Side-chain changes in a minibinder against an HTH iclR-type protein

The starting design is a helical minibinder of 90 residues that lays its first and fourth helices against an HTH iclR-type domain-containing protein from Thermoproteaceae. All structures and binding outcomes here are computational estimates, and none has been measured.

Target sequence: MPRRELTMDRLKRELGVQPPKELTDYVKELTAVRNKVINCLRGGGELTVKEISVKTGLPESVVFWHLMTMFKYGLIEAAEKTDDGYYRYRLRGETHG

Starting design: SKDLVEVAEFIMLAFSYINGSSENSAVVNAKAKFLKDNANAKSKIEQYKYLIEFLEVVIKEAEKLKESERKRILINYLKRVVKALKKKTQ

Computed backbone of the complex, before any changes:
């Protein structure tokens, strides 16, 4: 549903300053990857880095980087560890909004 | 206020373009301060001023990085954004 302009694009337009294509392409790719990780966790999913990596096809290092970034922003929280000692992660807003 | 939060996020991701996956504590702390100040701002002009403060920290930290084309591209863009924001606060 192409109903809304991305807020960042709107601000770029309103400020009259366009980012170089190299930066825009990089940020676009990072955002697409972040959304793949988020989608794995929607609906109450609690998954390890490895499980997200398998579901998305993304390298574990990439998944971990995005989870740590989202954790810093308060979008993700750690849940229980597995028996092997790896944290499961979940979306914060889905336990209580 | 949410729109400027997304600008700050873009800048954080763009900074990682040069800095790689490493964190920079000065930039991280400046973003946290911006998020707090922006949420409490009483006007768009205050929001722009807080964003300028954040961007100037990012520029300062980016200038410390090893010379590269990526560094030059990022800093040039950030300076243009700061100039545009300063114009809107005057």
């Amino acid at each position: 549903m192409p109903r809304r302009e991305l807020t960042m694009d709107r601000l770029k337009r309103e400020l009259g300053v366009q980012p170089p294509k190299e930066l825009t392409d990089y940020v676009k790719e990072l955002t697409a990857v972040r959304n793949k990780v988020i989608n794995c966790l929607r609906g109450g999913g609690e998954l390890t880095v490895k499980e997200i990596s398998v579901k998305t096809g993304l390298p574990e290092s990439v998944v971990f980087w995005h989870l740590m970034t989202m954790f810093k922003y308060g979008l993700i929280e750690a849940a229980e560890k597995t028996d092997d000692g790896y944290y499961r992660y979940r979306l914060r807003g889905e336990t209580h909004g | 206020s949410k729109d400027l939060v997304e600008v700050a996020e873009f800048i954080m991701l763009a900074f990682s373009y040069i800095n790689g996956s490493s964190e920079n504590s000065a930039v991280v702390n400046a973003k946290a301060k911006f998020l707090k100040d922006n949420a409490n701002a009483k006007s768009k002009i205050e929001q722009y001023k807080y964003l300028i403060e954040f961007l100037e920290v990012v520029i300062k930290e980016a200038e410390k990085l090893k010379e590269s084309e990526r560094k030059r591209i990022l800093i040039n863009y950030l300076k243009r954004v700061v100039k545009a924001l300063k114009k809107k606060t005057q």

From the binder's first helix, Phe10 reaches the target's Met8, Pro19, Thr24 and Val27, while Glu9 pairs with target Arg34. From the fourth, Tyr77 lies along the target loop from Val17 to Pro20 and against its Leu23. The second helix adds Val28 and Lys31, which meet the target's Lys72 and Tyr73, respectively.

The first mutant is Tyr17→Gly, removing a first-helix ring that rests on the target's Glu22, Leu23 and Tyr26. This is expected to help greatly, and it becomes the running best. Gly17 makes a backbone hydrogen bond to target Tyr26, and contacts shift elsewhere: binder Tyr48 gains a hydrogen bond to target Glu14, while the Glu9 salt bridge disappears. Losing the ring probably lets the binder settle into a better fit.

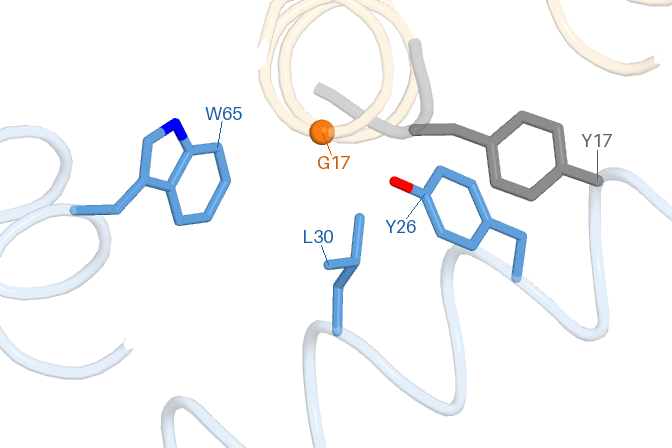
Tyr17→Gly near target Tyr26, Leu30 and Trp65, with the old binder laid onto the new pose, the old side chain gray, the new residue orange and target residues blue. Only one of the repeated predictions is pictured each time, with dashes for its possible hydrogen bonds; the text follows the consensus of the predictions, so the two can differ.

Next come Leu13→Glu and Ile18→Leu, both in the first helix. Leu13 sits against target Val27 and Leu30, whereas Ile18 only grazes target Tyr26. The pair is expected to hurt and is set aside. Glu13 forms a salt bridge with target Arg34 but leaves Leu30, and Leu18 remains peripheral. A carboxylate may suit this hydrophobic patch poorly, though either change could be responsible.

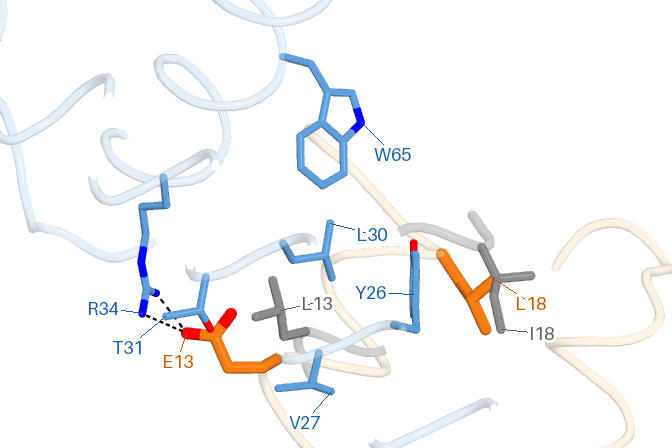
Leu13→Glu and Ile18→Leu with target Tyr26, Val27, Leu30 and Arg34.

Ile18→Ala, made alone, shortens the side chain that brushes target Tyr26. It is expected to hurt badly, so isoleucine stays. Ala18 has no consistent contact with the target. So small a loss hardly explains the penalty; perhaps isoleucine supports the binder's own packing.

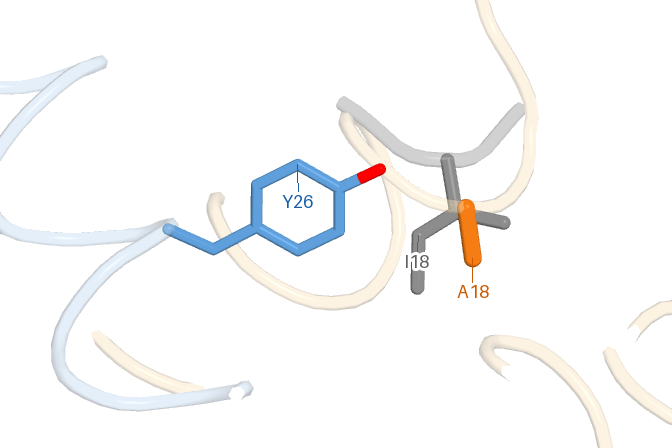
Ile18→Ala beside target Tyr26.

Ile18→Val keeps the beta branch at that same glancing contact but removes one carbon. This change is expected to hurt and is dropped. Valine still skims target Tyr26, and its smaller penalty compared with alanine suggests that volume matters here.

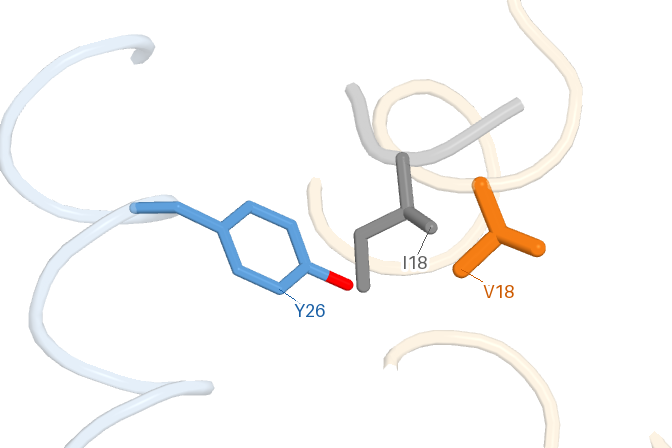
Ile18→Val beside target Tyr26.

The next mutant combines Ser16→Asp in the first helix with Val81→Met in the fourth. Ser16 leans on target Trp65, and Val81 just reaches target Val17. Together they are expected to help, and both enter the running best. Asp16 keeps the Trp65 contact and adds a salt bridge to target Lys72 and a hydrogen bond to target Tyr73, while Met81 meets target Leu11. A carboxylate facing a positive charge and a hydroxyl is an attractive explanation, but this mutant cannot divide the credit.

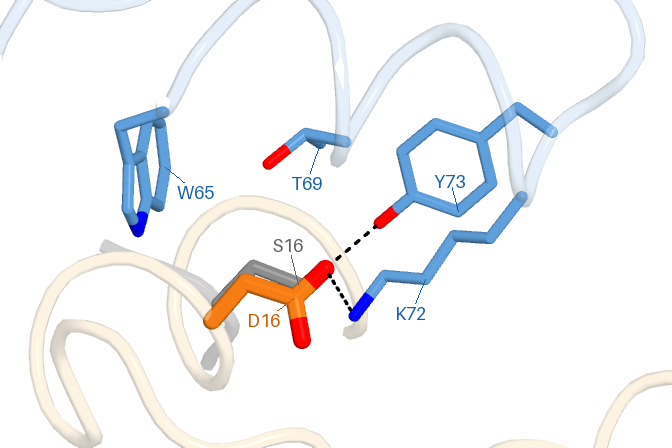
Ser16→Asp among target Trp65, Thr69, Lys72 and Tyr73.

Met12→Ala trims a first-helix residue that lies against target Tyr73 and makes a backbone hydrogen bond to it. The trim is expected to help and is carried forward. Ala12 still touches Tyr73, without the hydrogen bond, and binder Asp16 now nestles against target Thr69 and Tyr73. Binder Val7 also reaches target Met8. The long methionine may have been holding the surfaces slightly apart.

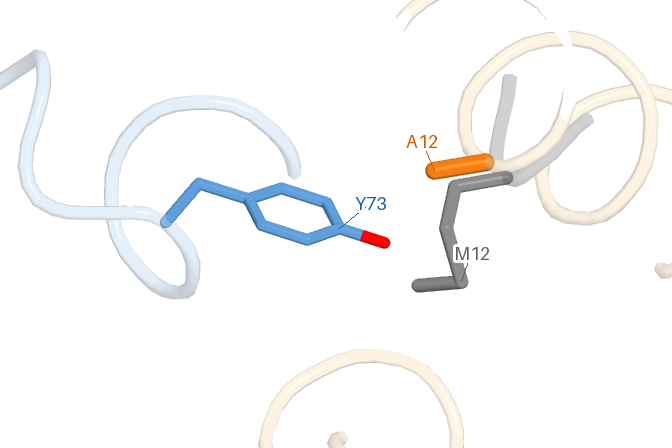
Met12→Ala against target Tyr73.

Met81→Val restores the original residue where methionine now only brushes the target's Leu15 and Val17. Little difference is expected, and the running best keeps Met81. Val81 settles on target Val17, while binder Ala84 loses target Leu15. This indifference suggests that Asp16 supplied most of the earlier paired gain.

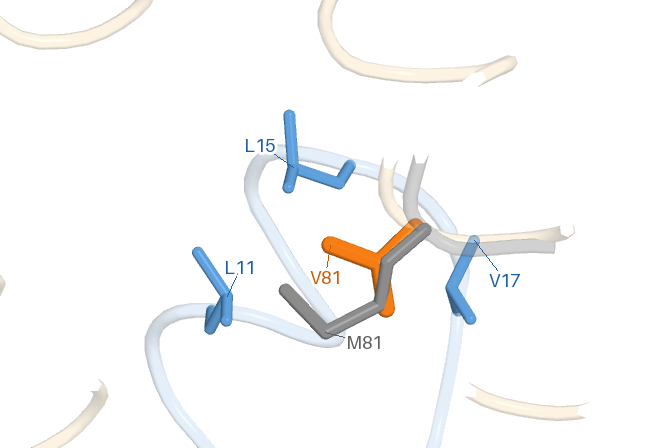
Met81→Val near target Leu11, Leu15 and Val17.

In the loop after the binder's first helix, Ser22→Val replaces a residue touching target Met68. It is expected neither to help nor to hurt, so serine remains. Valine reaches target Trp65 as well as Met68, but extra hydrophobic contact from this loop position apparently buys little.

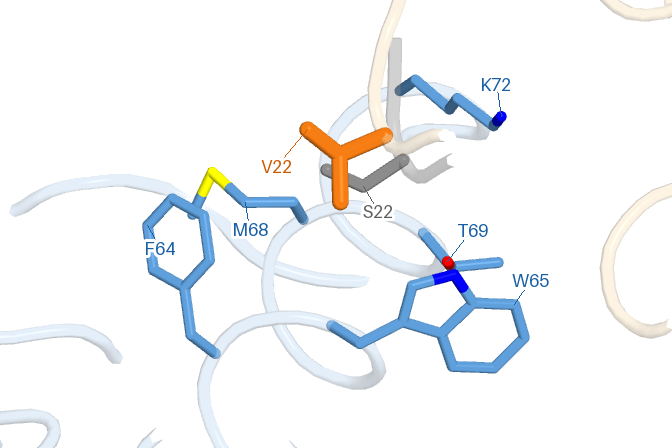
Ser22→Val with target Trp65, Met68 and Lys72.

Ile18→Leu now appears by itself, with isoleucine lightly touching target Leu23 and Tyr26. The swap is expected to hurt and is not kept. Leucine grazes only Tyr26; elsewhere binder Asp3 gains target Arg10, and binder Glu23 loses its backbone hydrogen bond to target Lys72. Since leucine and isoleucine are the same size, shape seems to matter as well as volume.

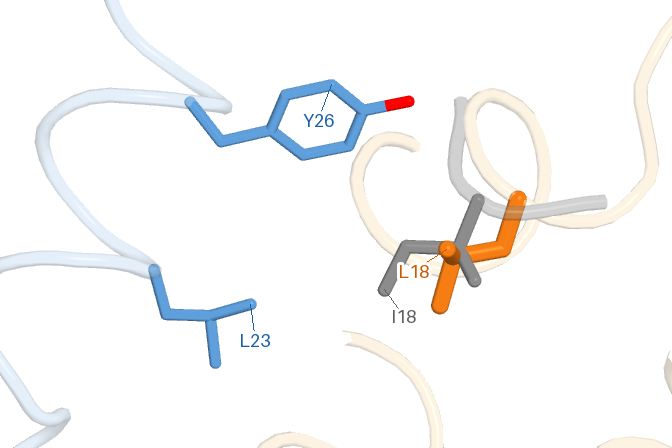
Ile18→Leu beside target Leu23 and Tyr26.

Ser22→Gln and Val28→Met lengthen the loop residue on target Met68 and the second-helix residue on target Lys72 and Tyr73. The combination is expected to hurt, leaving the running best unchanged. Met28 keeps both partners, but Gln22 leaves Met68 and scarcely reaches Lys72. Binder Asp16 loses some packing, and the Glu23 backbone bond goes. Either longer side chain might be unsettling this corner.

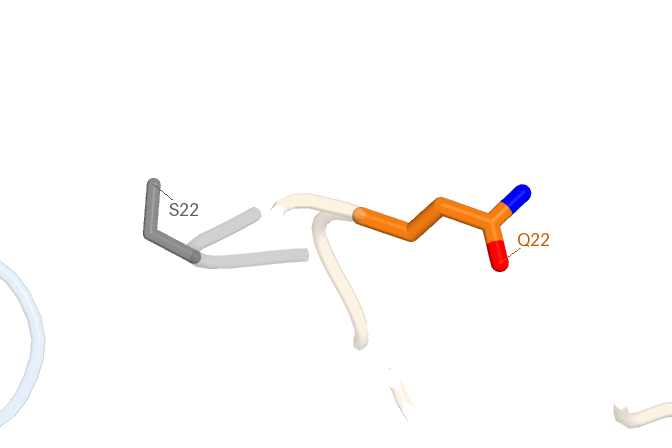
Ser22→Gln, with the old binder laid onto the new pose and no target residue close enough to draw.

Gly17→Phe comes with Ile73→Leu. The glycine backbone bonds to target Tyr26, and Ile73, in the fourth helix, rests on target Pro20 and Glu22. This mutant is expected to hurt, and neither change is retained. Phe17 keeps the bond and spreads across target Tyr26, Val27, Leu30, Arg34 and Trp65, while Leu73 adds target Leu23. However, binder Asp16 comes away from target Trp65 and Thr69. The ring may act as a wedge, consistent with glycine outranking tyrosine, although Leu73 could contribute.

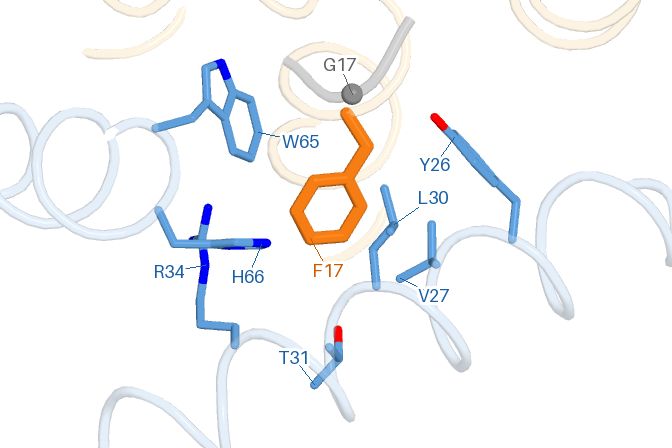
Gly17→Phe among target Tyr26, Val27, Leu30, Arg34 and Trp65.

Another mutant joins Phe10→Glu with Lys31→Leu. Phe10 now sits among the target's Pro19, Leu23, Thr24 and Val27, and Lys31 lies on target Tyr73. These changes are expected to hurt and are left behind. Glu10 keeps Val27 but turns toward target Leu6 and Thr7, hydrogen bonding to the backbone of Thr7 and Met8. Leu31 stays on Tyr73. The contacts alone do not show which change is costly.

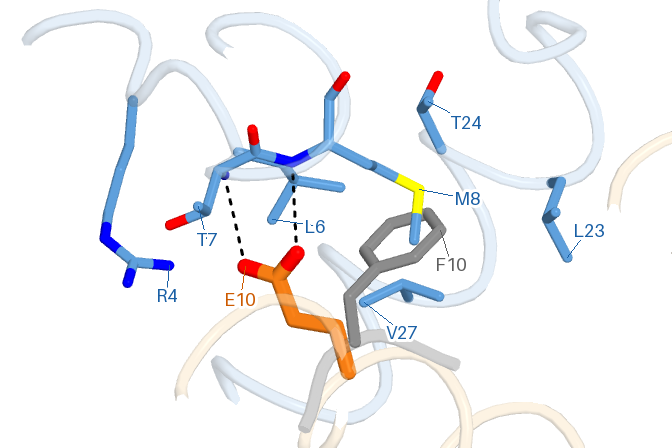
Phe10→Glu with target Leu6, Thr7, Met8 and Val27.

Gly20→Met adds a side chain where the binder's loop makes a backbone hydrogen bond to target Trp65. Adding it is expected to hurt, so glycine is kept. Methionine lies against Trp65, but that bond is lost, along with the one from binder Glu23 to target Lys72. Glycine probably permits a loop conformation that presents the backbone to both partners.

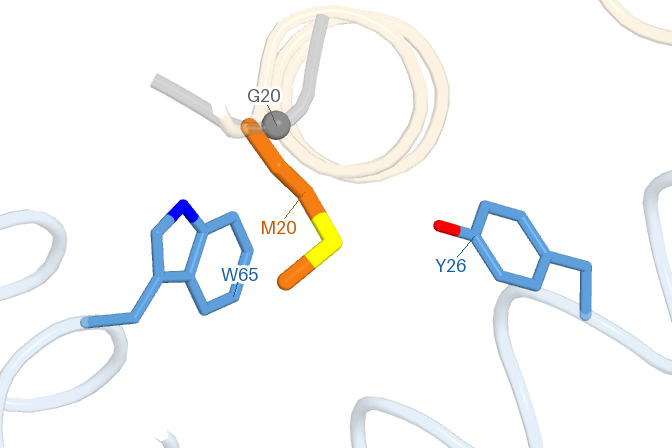
Gly20→Met near target Tyr26 and Trp65.

Asp16→Tyr exchanges the carboxylate lodged among target Trp65, Thr69, Lys72 and Tyr73 for an aromatic ring. It is expected to hurt severely, and Asp16 stays. Tyrosine touches Trp65 and Tyr73 but makes neither the salt bridge nor the hydrogen bond. The site appears to prefer a compact negative charge to a broad ring.

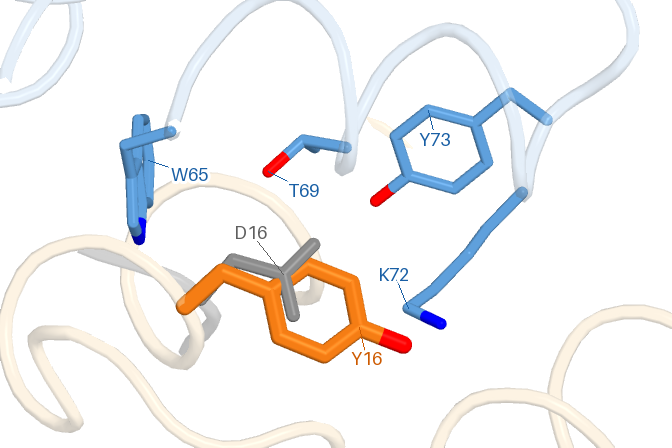
Asp16→Tyr among target Trp65, Thr69, Lys72 and Tyr73.

Phe10→His and Leu74→Ala alter first- and fourth-helix residues that both touch target Leu23. Together they are expected to hurt a great deal, and the running best stands. Of phenylalanine's partners, His10 retains only target Val27, though Ala74 still reaches Leu23. A more polar ring and a shorter side chain plausibly thin the hydrophobic center, but their effects cannot be separated.

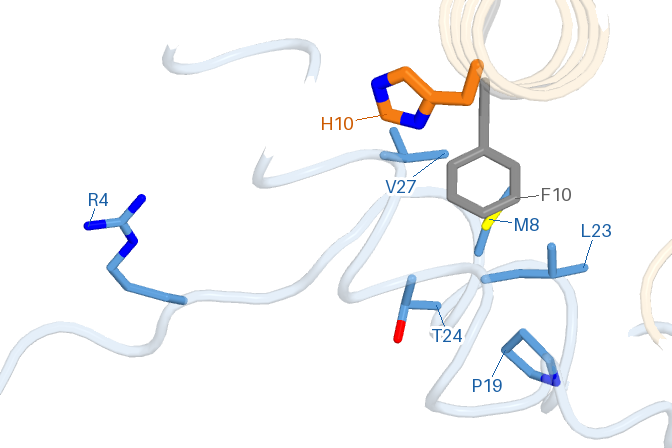
Phe10→His with target Pro19, Leu23, Thr24 and Val27.

Phe10→Glu is then made alone, taking the ring away from target Pro19, Leu23, Thr24 and Val27. Predicted binding is about the same, and Phe10 is retained. Glu10 again bonds to the backbone of target Thr7 and Met8, and binder Glu6 gains a salt bridge to target Arg10. These polar contacts may repay the lost packing. The earlier paired penalty therefore points to Lys31→Leu, either alone or in combination with Glu10.

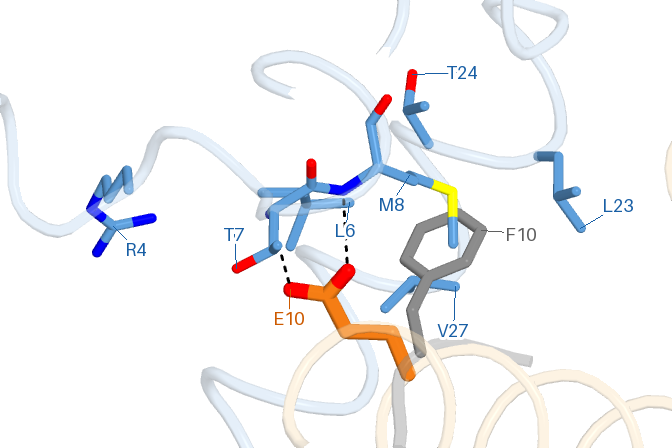
Phe10→Glu near target Thr7, Met8, Leu23 and Val27.

The best design overall carries Met12→Ala, Ser16→Asp, Tyr17→Gly and Val81→Met. It is predicted to bind far better than the start, with a confidently modelled interface.

Final design: SKDLVEVAEFIALAFDGINGSSENSAVVNAKAKFLKDNANAKSKIEQYKYLIEFLEVVIKEAEKLKESERKRILINYLKRMVKALKKKTQ

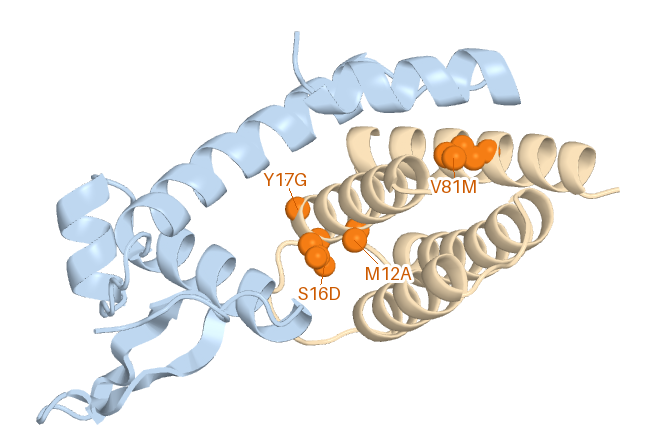
The final complex, with the target pale blue, the binder pale orange and the side chains that differ from the start as orange spheres.

The predictions favor a binder whose first helix can lie close to this target, with small residues at positions 12 and 17 and an aspartate at 16 facing the target's Lys72 and Tyr73. They also favor glycine at binder position 20, where the backbone meets target Trp65, and isoleucine at 18, which outranks alanine, valine and leucine despite its marginal contact.

Hydrophobic packing carries much of the remaining modelled interface: binder Val7 on target Met8 and Leu11, Leu13 on target Leu30, Leu74 and Tyr77 around target Leu23, and Leu85 on target Leu15. Binder position 10 accepts either phenylalanine for packing or glutamate for bonds to the target backbone, and positions 22 and 81 tolerate valine. The predictions argue against aromatic rings at 16 or 17 and, less certainly because the changes came in pairs, against shortening Leu74 or replacing Lys31 with leucine. Added contact is not expected to help when it disturbs the polar interactions around the target's Trp65, Lys72 and Tyr73.